# Fitting a nanobody to a Corynebacterium methyltransferase

A binder at this site on the methylated-DNA--[protein]-cysteine S-methyltransferase of Corynebacterium faces a mixed chemical problem. Helices and short strands place leucines beside glutamates and arginines, so covering the nonpolar surface risks burying charges without partners. Every structure and binding effect described here was computed, not measured.

Target sequence: MLAHSTYTSPTGNYILCAHNDSVCGIWRDEQAPKKHLTQATANPNHPTLKNLSTWLDKYFAGENPDPTTLKLQLEGTSFQLLVWEELLTIPYGHTESYGAIARRVAKRVGKPNMSAQAIGGAVGKNPISIVIPCHRVVGAKGQLTGYAGGIATKQWLLEHEHKHGFTT

Starting nanobody: QVQLQESGGGLVQAGGSLRLSCAASGSVSGFNSMGWYRQAPGKQRELLASILGGFPPIYADSVKDRFTISRDNAKNTVYLQINSLKPEDTAVYYCNSRNLDPGGVLVNYWGQGTQVTVSS

Structure prediction before any mutation:
């Protein structure tokens, strides 16, 4: 059973999606997959979506809410799932390069190396924005090379976290 | 500090099954990803399966149809069910806990390992 709701934020509107009792998506309004929108029922009172909205309220207030309090349902290859887990290790207010993530993933799977381009592909497929912090991944020199919700949103999220990360 | 103790390894004939257990003790609050790795002689240690609260389990492609990871949060224990075992599955199997400490540093904890030997 797919359900969705809208969340209004300083960076614009998001579509929140739940599959049964699990979060399955957070997308900018214009980026939500049409399949999810056509199959999901609008339900702003859905308990999972209310819990997710509360989590996002804390994030946008400058707190660092714990993503492991959310039940997530992700679909992806083993490689994608591994990359998304690695993104969760990037602390609030910090960034990591695609190359650094590639080196960590390669080491975990017992391979000598892995391309930063392959990492970038998986990062760009992140279905649950903000909770899985793909906005914290940058180029080797700090470049904001891309973001599904737009580079302005990525910059805002990083500046938001930097501003509040010192105190928390 | 996290301490990990594996159990359940042993000698098994090809086609058989084992259930590995990993009991965690010590400070395990906050971000915590637990997983199973293996290392055969002369090879690098490789991830087999990983579980993090809220994520579906992650599996290496080579084992995804035969191995199942599960976690009992009340007992602070993670399990690996390993089925349809083949001689090439012979290795030391390690439990791992990945923790993000309060200072924002990712720390890996490892158990001592449990031997799995699969005879033909």
């Amino acid at each position: 059973m797919l359900a969705h709701s809208t969340y209004t934020s300083p960076t614009g509107n998001y579509i929140l999606c739940a599959h049964n009792d699990s979060v399955c998506g957070i997308w900018r309004d214009e980026q939500a997959p049409k399949k999810h929108l056509t199959q999901a029922t609008a339900n702003p009172n859905h308990p999972t979506l209310k819990n997710l909205s509360t989590w996002l309220d804390k994030y946008f207030a400058g707190e660092n809410p714990d993503p492991t309090t959310l039940k997530l349902q992700l679909e992806g290859t083993s490689f994608q799932l591994l990359v998304w887990e690695e993104l969760l290790t990037i602390p609030y207010g910090h960034t990591e390069s695609y190359g650094a993530i590639a080196r960590r993933v390669a080491k975990r799977v017992g391979k000598p190396n892995m391309s930063a381009q392959a990492i970038g592909g998986a990062v760009g497929k992140n279905p649950i924005s903000i909770v899985i912090p793909c906005h914290r991944v940058v180029g080797a020199k700090g470049q904001l090379t891309g973001y599904a919700g737009g580079i302005a949103t990525k910059q805002w999220l990083l500046e938001h976290e930097h501003k509040h990360g010192f105190t928390t | 500090q996290v301490q990990l103790q594996e159990s359940g390894g042993g000698l098994v004939q090809a086609g058989g099954s084992l259930r590995l257990s990993c009991a965690a003790s010590g400070s395990v609050s906050g971000f915590n990803s637990m997983g199973w790795y293996r290392q055969a002689p002369g090879k690098q240690r490789e991830l087999l399966a990983s579980i993090l609260g809220g994520f579906p389990p992650i599996y290496a492609d080579s084992v995804k149809d035969r191995f199942t990871i599960s976690r009992d949060n009340a007992k602070n224990t993670v399990y690996l069910q390993i089925n349809s075992l083949k001689p090439e599955d012979t290795a030391v199997y390690y439990c791992n806990s990945r923790n993000l400490d309060p200072g924002g540093v990712l720390v890996n904890y490892w158990g001592q390992g449990t031997q799995v030997t699969v005879s033909s």

Numbering is sequential along each chain and follows no antibody scheme. Every substitution was made in the nanobody, and the parent means the best design at that point.

## Trial 1: F55L and I58L

With F55L and I58L in CDR2, predicted affinity fell sharply. Binder Phe55 had rested against target Leu72, Leu74, Trp84, Glu85 and Leu88, and Ile58 against target Leu81, Leu82 and Glu85. Both replacements were hydrophobic, yet the variant could not be placed reliably, suggesting that this arrangement depended on side-chain shape.

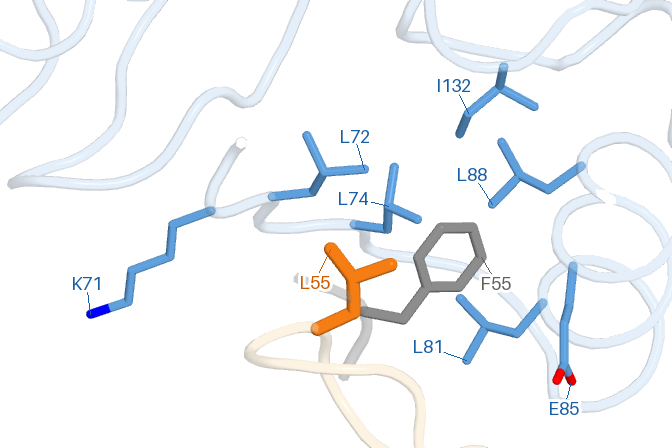
F55L on the parent's pose near target Leu72, Leu74 and Leu88, with the old side chain gray, the new one orange and target residues blue. Throughout, dashed lines are the polar contacts of just the one model drawn; the text counts only contacts that most of the models share.

## Trial 2: F31Y, S50H, G54A and Y59R

Combining F31Y, S50H, G54A and Y59R caused a large fall in predicted affinity. In CDR1, Phe31 had covered target Leu88 and Thr89. In CDR2, Ser50 had hydrogen-bonded to target Glu85, while the backbones of Gly54 and Tyr59 bonded to target Leu72 and Ser78, respectively. Every replacement was larger, so crowding was plausible, but no dependable pose emerged to locate it.

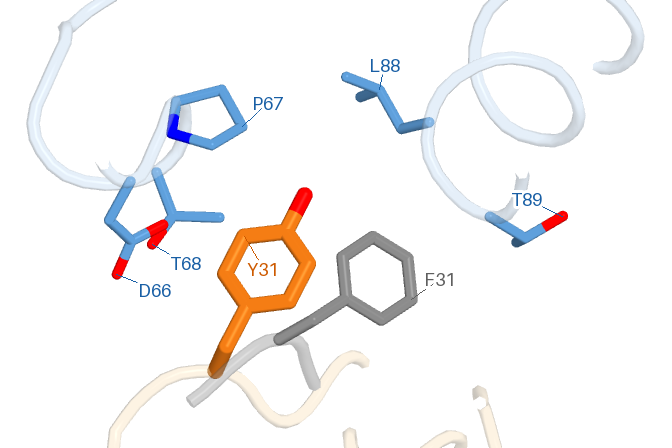
F31Y, laid onto the parent's pose, near target Leu88 and Thr89.

## Trial 3: R98K and G104N

The CDR3 pair R98K and G104N also lowered predicted affinity steeply, leaving the binding mode unresolved. Binder Arg98 had formed salt bridges with target Glu85 and Glu86, whereas Gly104 only grazed target Pro91. Lysine keeps the charge but lacks arginine's broad hydrogen-bonding head, which may have mattered, as may the loss of glycine's flexibility.

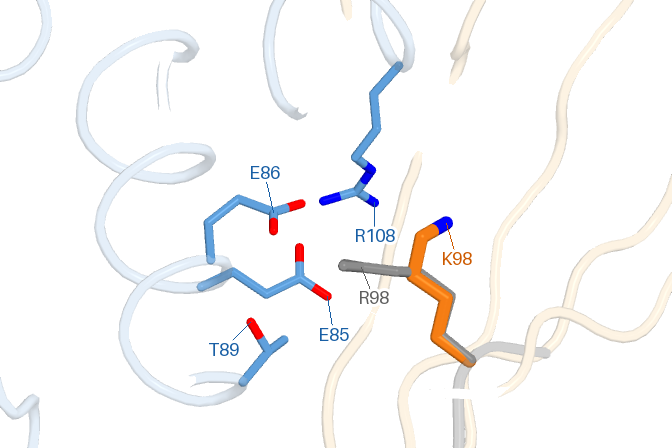
R98K, laid onto the parent's pose, with target Glu85, Glu86 and Arg108.

## Trial 4: F55G and P56I

Predicted affinity dropped heavily with F55G and P56I. Glycine removed the binder ring that had lain across the target's leucines and Trp84, while isoleucine replaced a proline touching target Leu74. Lost packing and a looser CDR2 were both possible causes, though the modelled complex was too uncertain to tell.

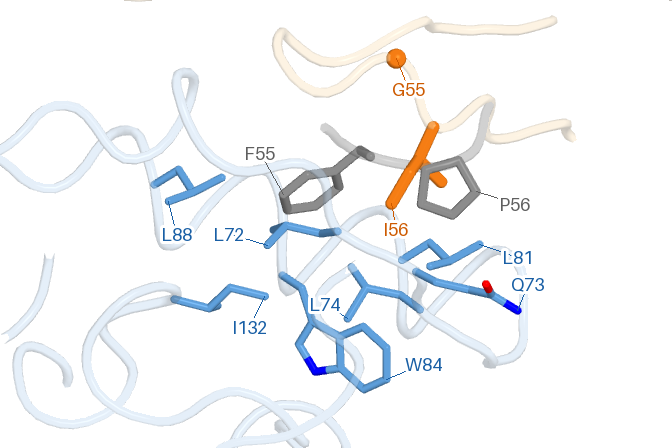
F55G and P56I, laid onto the parent's pose, near target Leu72, Leu74 and Trp84.

## Trial 5: L52Y, G53D, I58V and G104I

Together, L52Y, G53D, I58V and G104I sent predicted affinity far below the parent's. Binder Leu52, Gly53 and Gly104 had only brushed the target, and each gained bulk. Valine shortened the side chain at 58 that met target Leu81 and Leu82. With no credible pose, the contacts could not identify a cause.

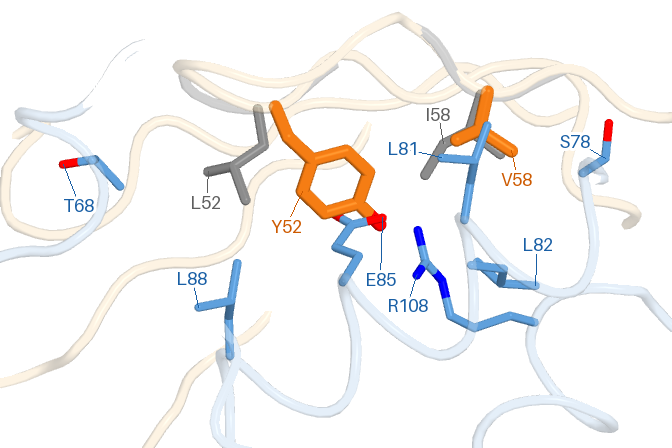
I58V and L52Y, laid onto the parent's pose, near target Leu81, Leu82 and Glu85.

## Trial 6: S50V and F55R

S50V and F55R lowered predicted affinity, and the nanobody docked differently. Valine could not keep binder Ser50's hydrogen bond to target Glu85. Arg55 left the hydrophobic patch to form salt bridges with target Glu86 and Glu96 and a hydrogen bond to Thr89, close to the like charge of target Arg104. These polar contacts apparently did not repay what was lost.

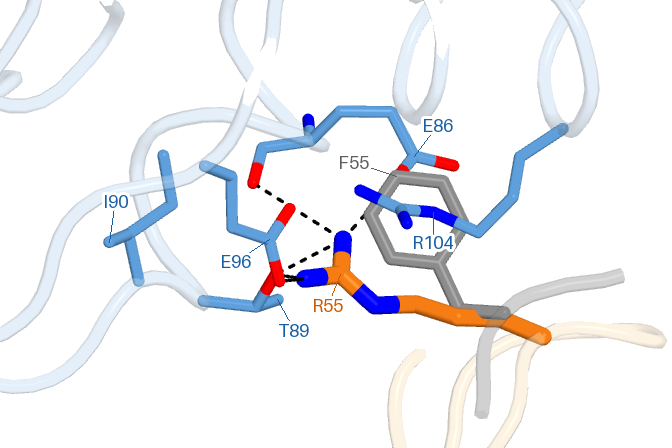
F55R, with the parent laid onto the new pose, near target Glu86, Glu96 and Arg104.

## Trial 7: F55H, P57A, I58F and R98P

A large fall in predicted affinity followed F55H, P57A, I58F and R98P. In the binder, position 55 became more polar, 57 lost a proline that skimmed target Leu81, and 58 grew. Proline at 98 could not sustain the salt bridges to target Glu85 and Glu86. Several of these changes could explain why no convincing complex formed.

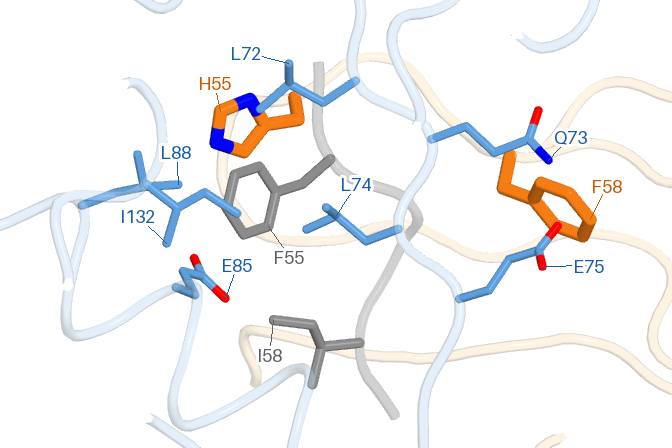
F55H and I58F with target Leu72, Leu74, Glu85 and Leu88.

## Trial 8: G53P and P102S

For G53P and P102S, predicted affinity fell severely and the pose was undetermined. Binder Gly53 had scarcely reached target Thr68, and Pro102 had no persistent partner, so lost contacts explained little. Moving proline into CDR2 and out of CDR3 may have altered the loops' shapes. None of the variants so far had displaced the starting design.

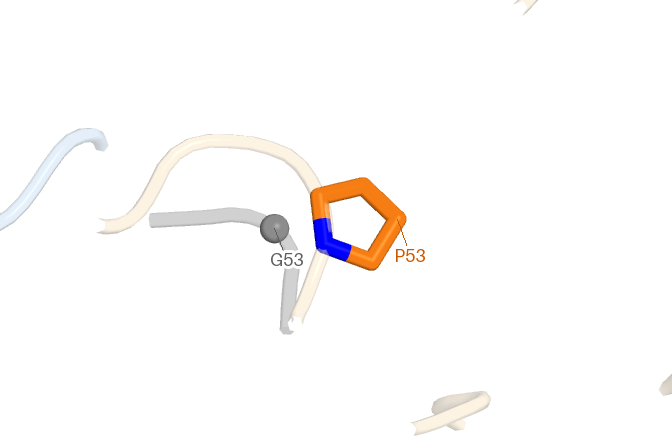
G53P, laid onto the parent's pose, with no target residue close enough to draw.

## Trial 9: P56I and N108D

With P56I and N108D, predicted affinity rose greatly, and both were carried forward. Binder Pro56 had touched target Leu74, and the branched Ile56 reached Leu72 as well. Binder Phe55 traded target Leu74 and Trp84 for Lys71, and Gly54 lost its backbone bond to target Leu72.

Position 108 in CDR3 made no lasting contact before or after. Better leucine packing was thus the likelier explanation, although the substitutions were not separated. The result also cast suspicion on F55G, which had accompanied P56I in trial 4.

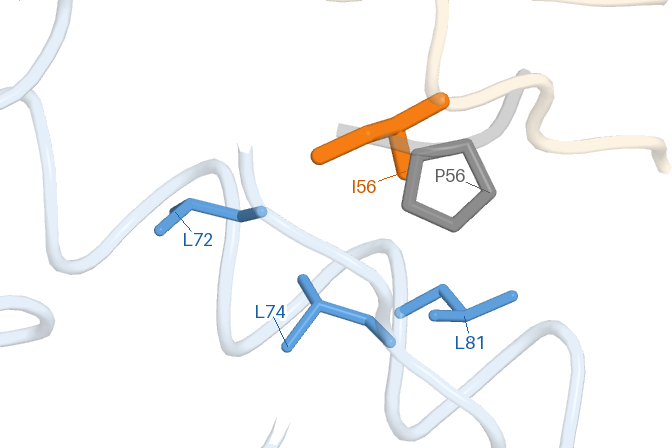
P56I with target Leu72, Leu74 and Leu81.

## Trial 10: G54E and P57T

G54E and P57T brought another large rise in predicted affinity, and this variant became the parent. Binder position 54 had no stable contact as glycine or glutamate. Where Pro57 had merely skimmed target Leu81, Thr57 made backbone hydrogen bonds with target Leu72 and Leu74, and its hydroxyl also bonded to the Leu72 backbone. Proline lacks an amide hydrogen, so replacing it probably helped CDR2 pair with the target strand.

The pose shifted too. In the framework, Tyr37 gained packing on target Leu82 and Gln44 on Lys111, while Leu47 exchanged its backbone bond to target Arg108 for one to Ser78.

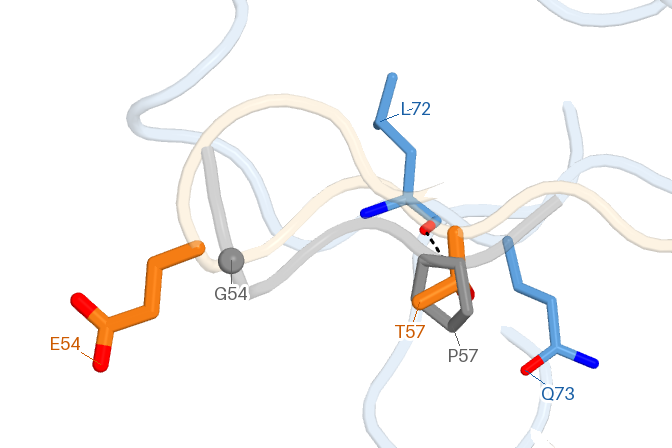
P57T and G54E, with the parent laid onto the new pose, beside target Leu72 and Gln73.

## Trial 11: L52S and Y59R

Predicted affinity held about level with L52S and Y59R, so the parent stayed. Binder Ser52 lost leucine's contact with target Thr68. Arg59 kept the backbone bond to target Leu74 and swapped tyrosine's packing on Gln73 for a salt bridge with Glu75, while binder Lys64 lost its packing against that glutamate. Gains and losses may have cancelled.

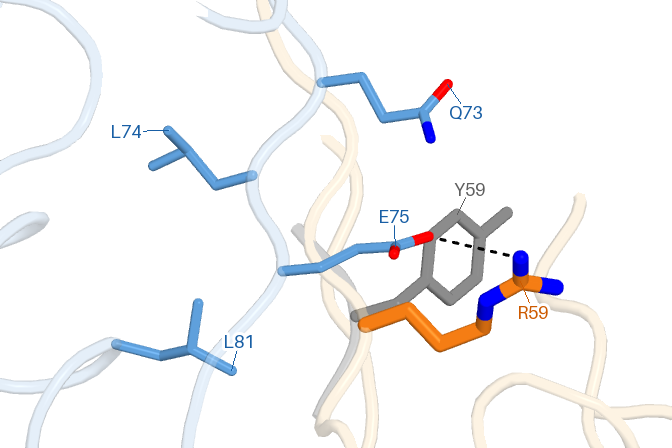
Y59R with target Gln73, Leu74 and Glu75.

## Trial 12: S33Y and F55I

S33Y and F55I cut predicted affinity sharply. In CDR1, Tyr33 gave up serine's hydrogen bond to target Glu85, leaning against it instead and bonding to target Arg108. Binder Phe55 had packed on target Thr69 and Lys71 and made a backbone bond to Leu72. Ile55 touched target Thr68 and Leu72 but lost that bond, perhaps because branching near the backbone hindered pairing. A salt bridge that the parent had between binder Asp108 and target Arg108 also disappeared.

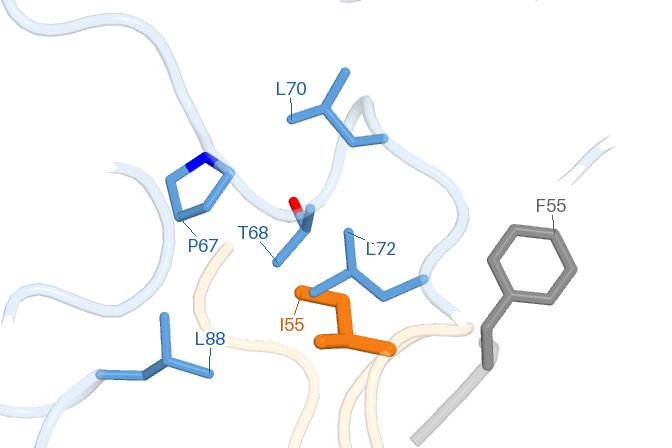
F55I, with the parent laid onto the new pose, near target Thr68, Leu70 and Leu72.

## Trial 13: F55D and T57E

Predicted affinity fell with F55D and T57E, although both binder positions kept their backbone bonds. Asp55 still touched target Lys71 but lost Thr69, and Glu57 lacked threonine's side-chain bond to target Leu72. Binder Asp108 again lost its salt bridge. Backbone pairing apparently could not compensate for reduced packing and the missing polar contacts.

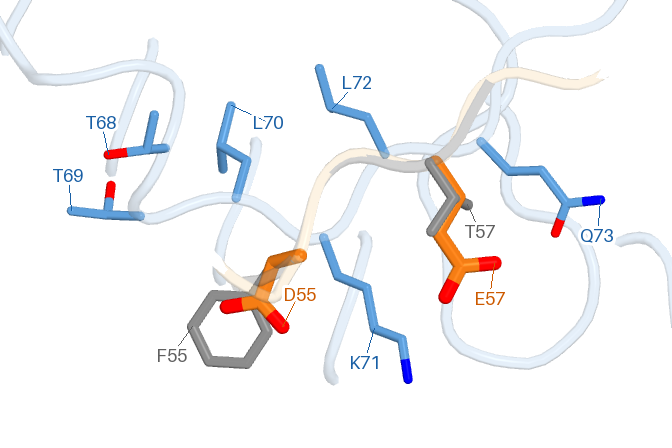
F55D and T57E beside target Thr69, Lys71 and Leu72.

## Trial 14: L52V, F55L, I58L and V105I

The set L52V, F55L, I58L and V105I raised predicted affinity and was kept. Binder Leu55 preserved phenylalanine's contacts, including the backbone bond, and added target Leu70. Position 52 moved from target Thr68 to Glu85, while 58 released Glu85 and kept Leu74 and Leu81. Position 105 in CDR3 remained without a steady partner.

No single substitution could be credited. Still, F55L and I58L had fared badly in trial 1, so their effect probably depended on the shifted pose or their companions. Binder Asp108's salt bridge was lost here too, suggesting that it was dispensable.

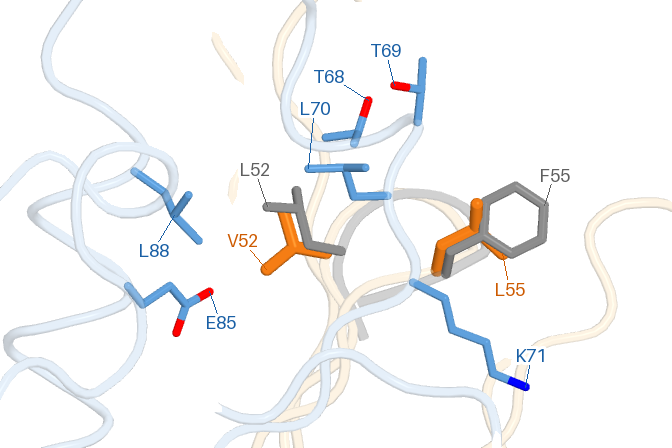
F55L and L52V with target Thr69, Leu70, Lys71 and Glu85.

## Trial 15: S33Y and L58F

S33Y and L58F left predicted affinity essentially unchanged and were not kept. This time binder Tyr33 retained the hydrogen bond to target Glu85, packed against it and also bonded to target Arg108. Phe58 added target Trp84 and Glu85 to leucine's contacts, without net benefit. Tolerance of Tyr33 here pointed toward F55I as the problem in trial 12, though the parents differed.

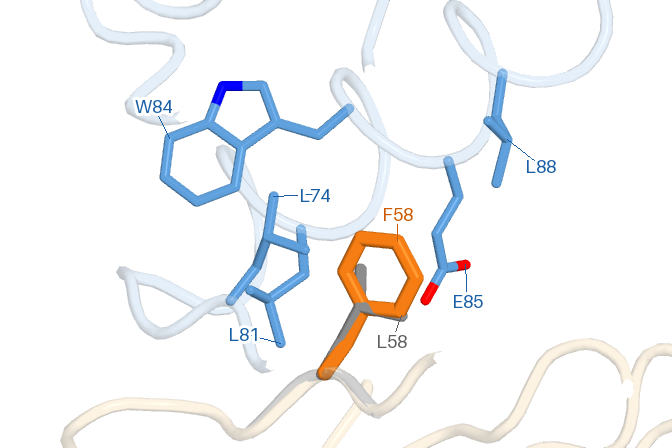
L58F with target Leu74, Leu81, Trp84 and Glu85.

## What the predictions favor

The best design came from trial 14. It carried L52V, G54E, F55L, P56I, P57T, I58L, V105I and N108D, and had a confidently modelled interface and far higher predicted affinity than the start.

Final nanobody: QVQLQESGGGLVQAGGSLRLSCAASGSVSGFNSMGWYRQAPGKQRELLASIVGELITLYADSVKDRFTISRDNAKNTVYLQINSLKPEDTAVYYCNSRNLDPGGILVDYWGQGTQVTVSS

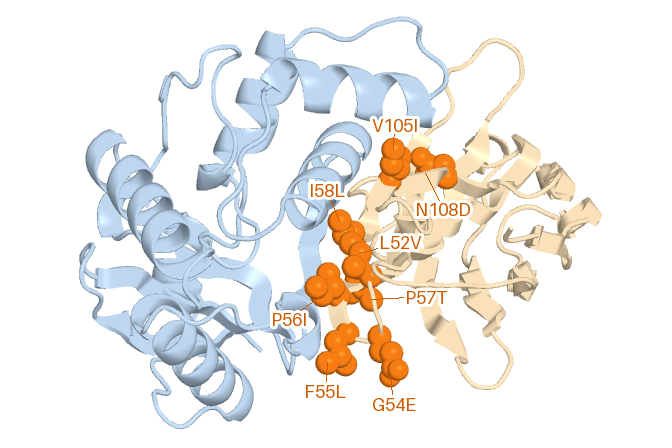
The final complex, with the target pale blue, the binder pale orange and side chains that differ from the start as orange spheres.

The predictions favored a CDR2 that paired with the target's Leu72 to Gly76 strand through the backbones of binder positions 55, 57 and 59. Threonine suited 57, offering both an amide and a hydroxyl. Hydrophobic side chains flanked it: Leu55 against target Thr69 to Lys71, Ile56 against Leu72 and Leu88, and Leu58 against Leu74 and Leu81. Framework Tyr37 and Leu47 covered target Leu82.

Polar partners met the target's acids, with binder Ser33 and Ser50 at Glu85, Arg98 at Glu86 and Lys64 at Glu75. Although always tested in combination, the changes to avoid appeared to be glycine, isoleucine or polar residues at binder position 55, and replacement of Ser50, Gly53 or Arg98. Extra aromatic bulk at 33 and 58 brought more contact but no higher predicted affinity.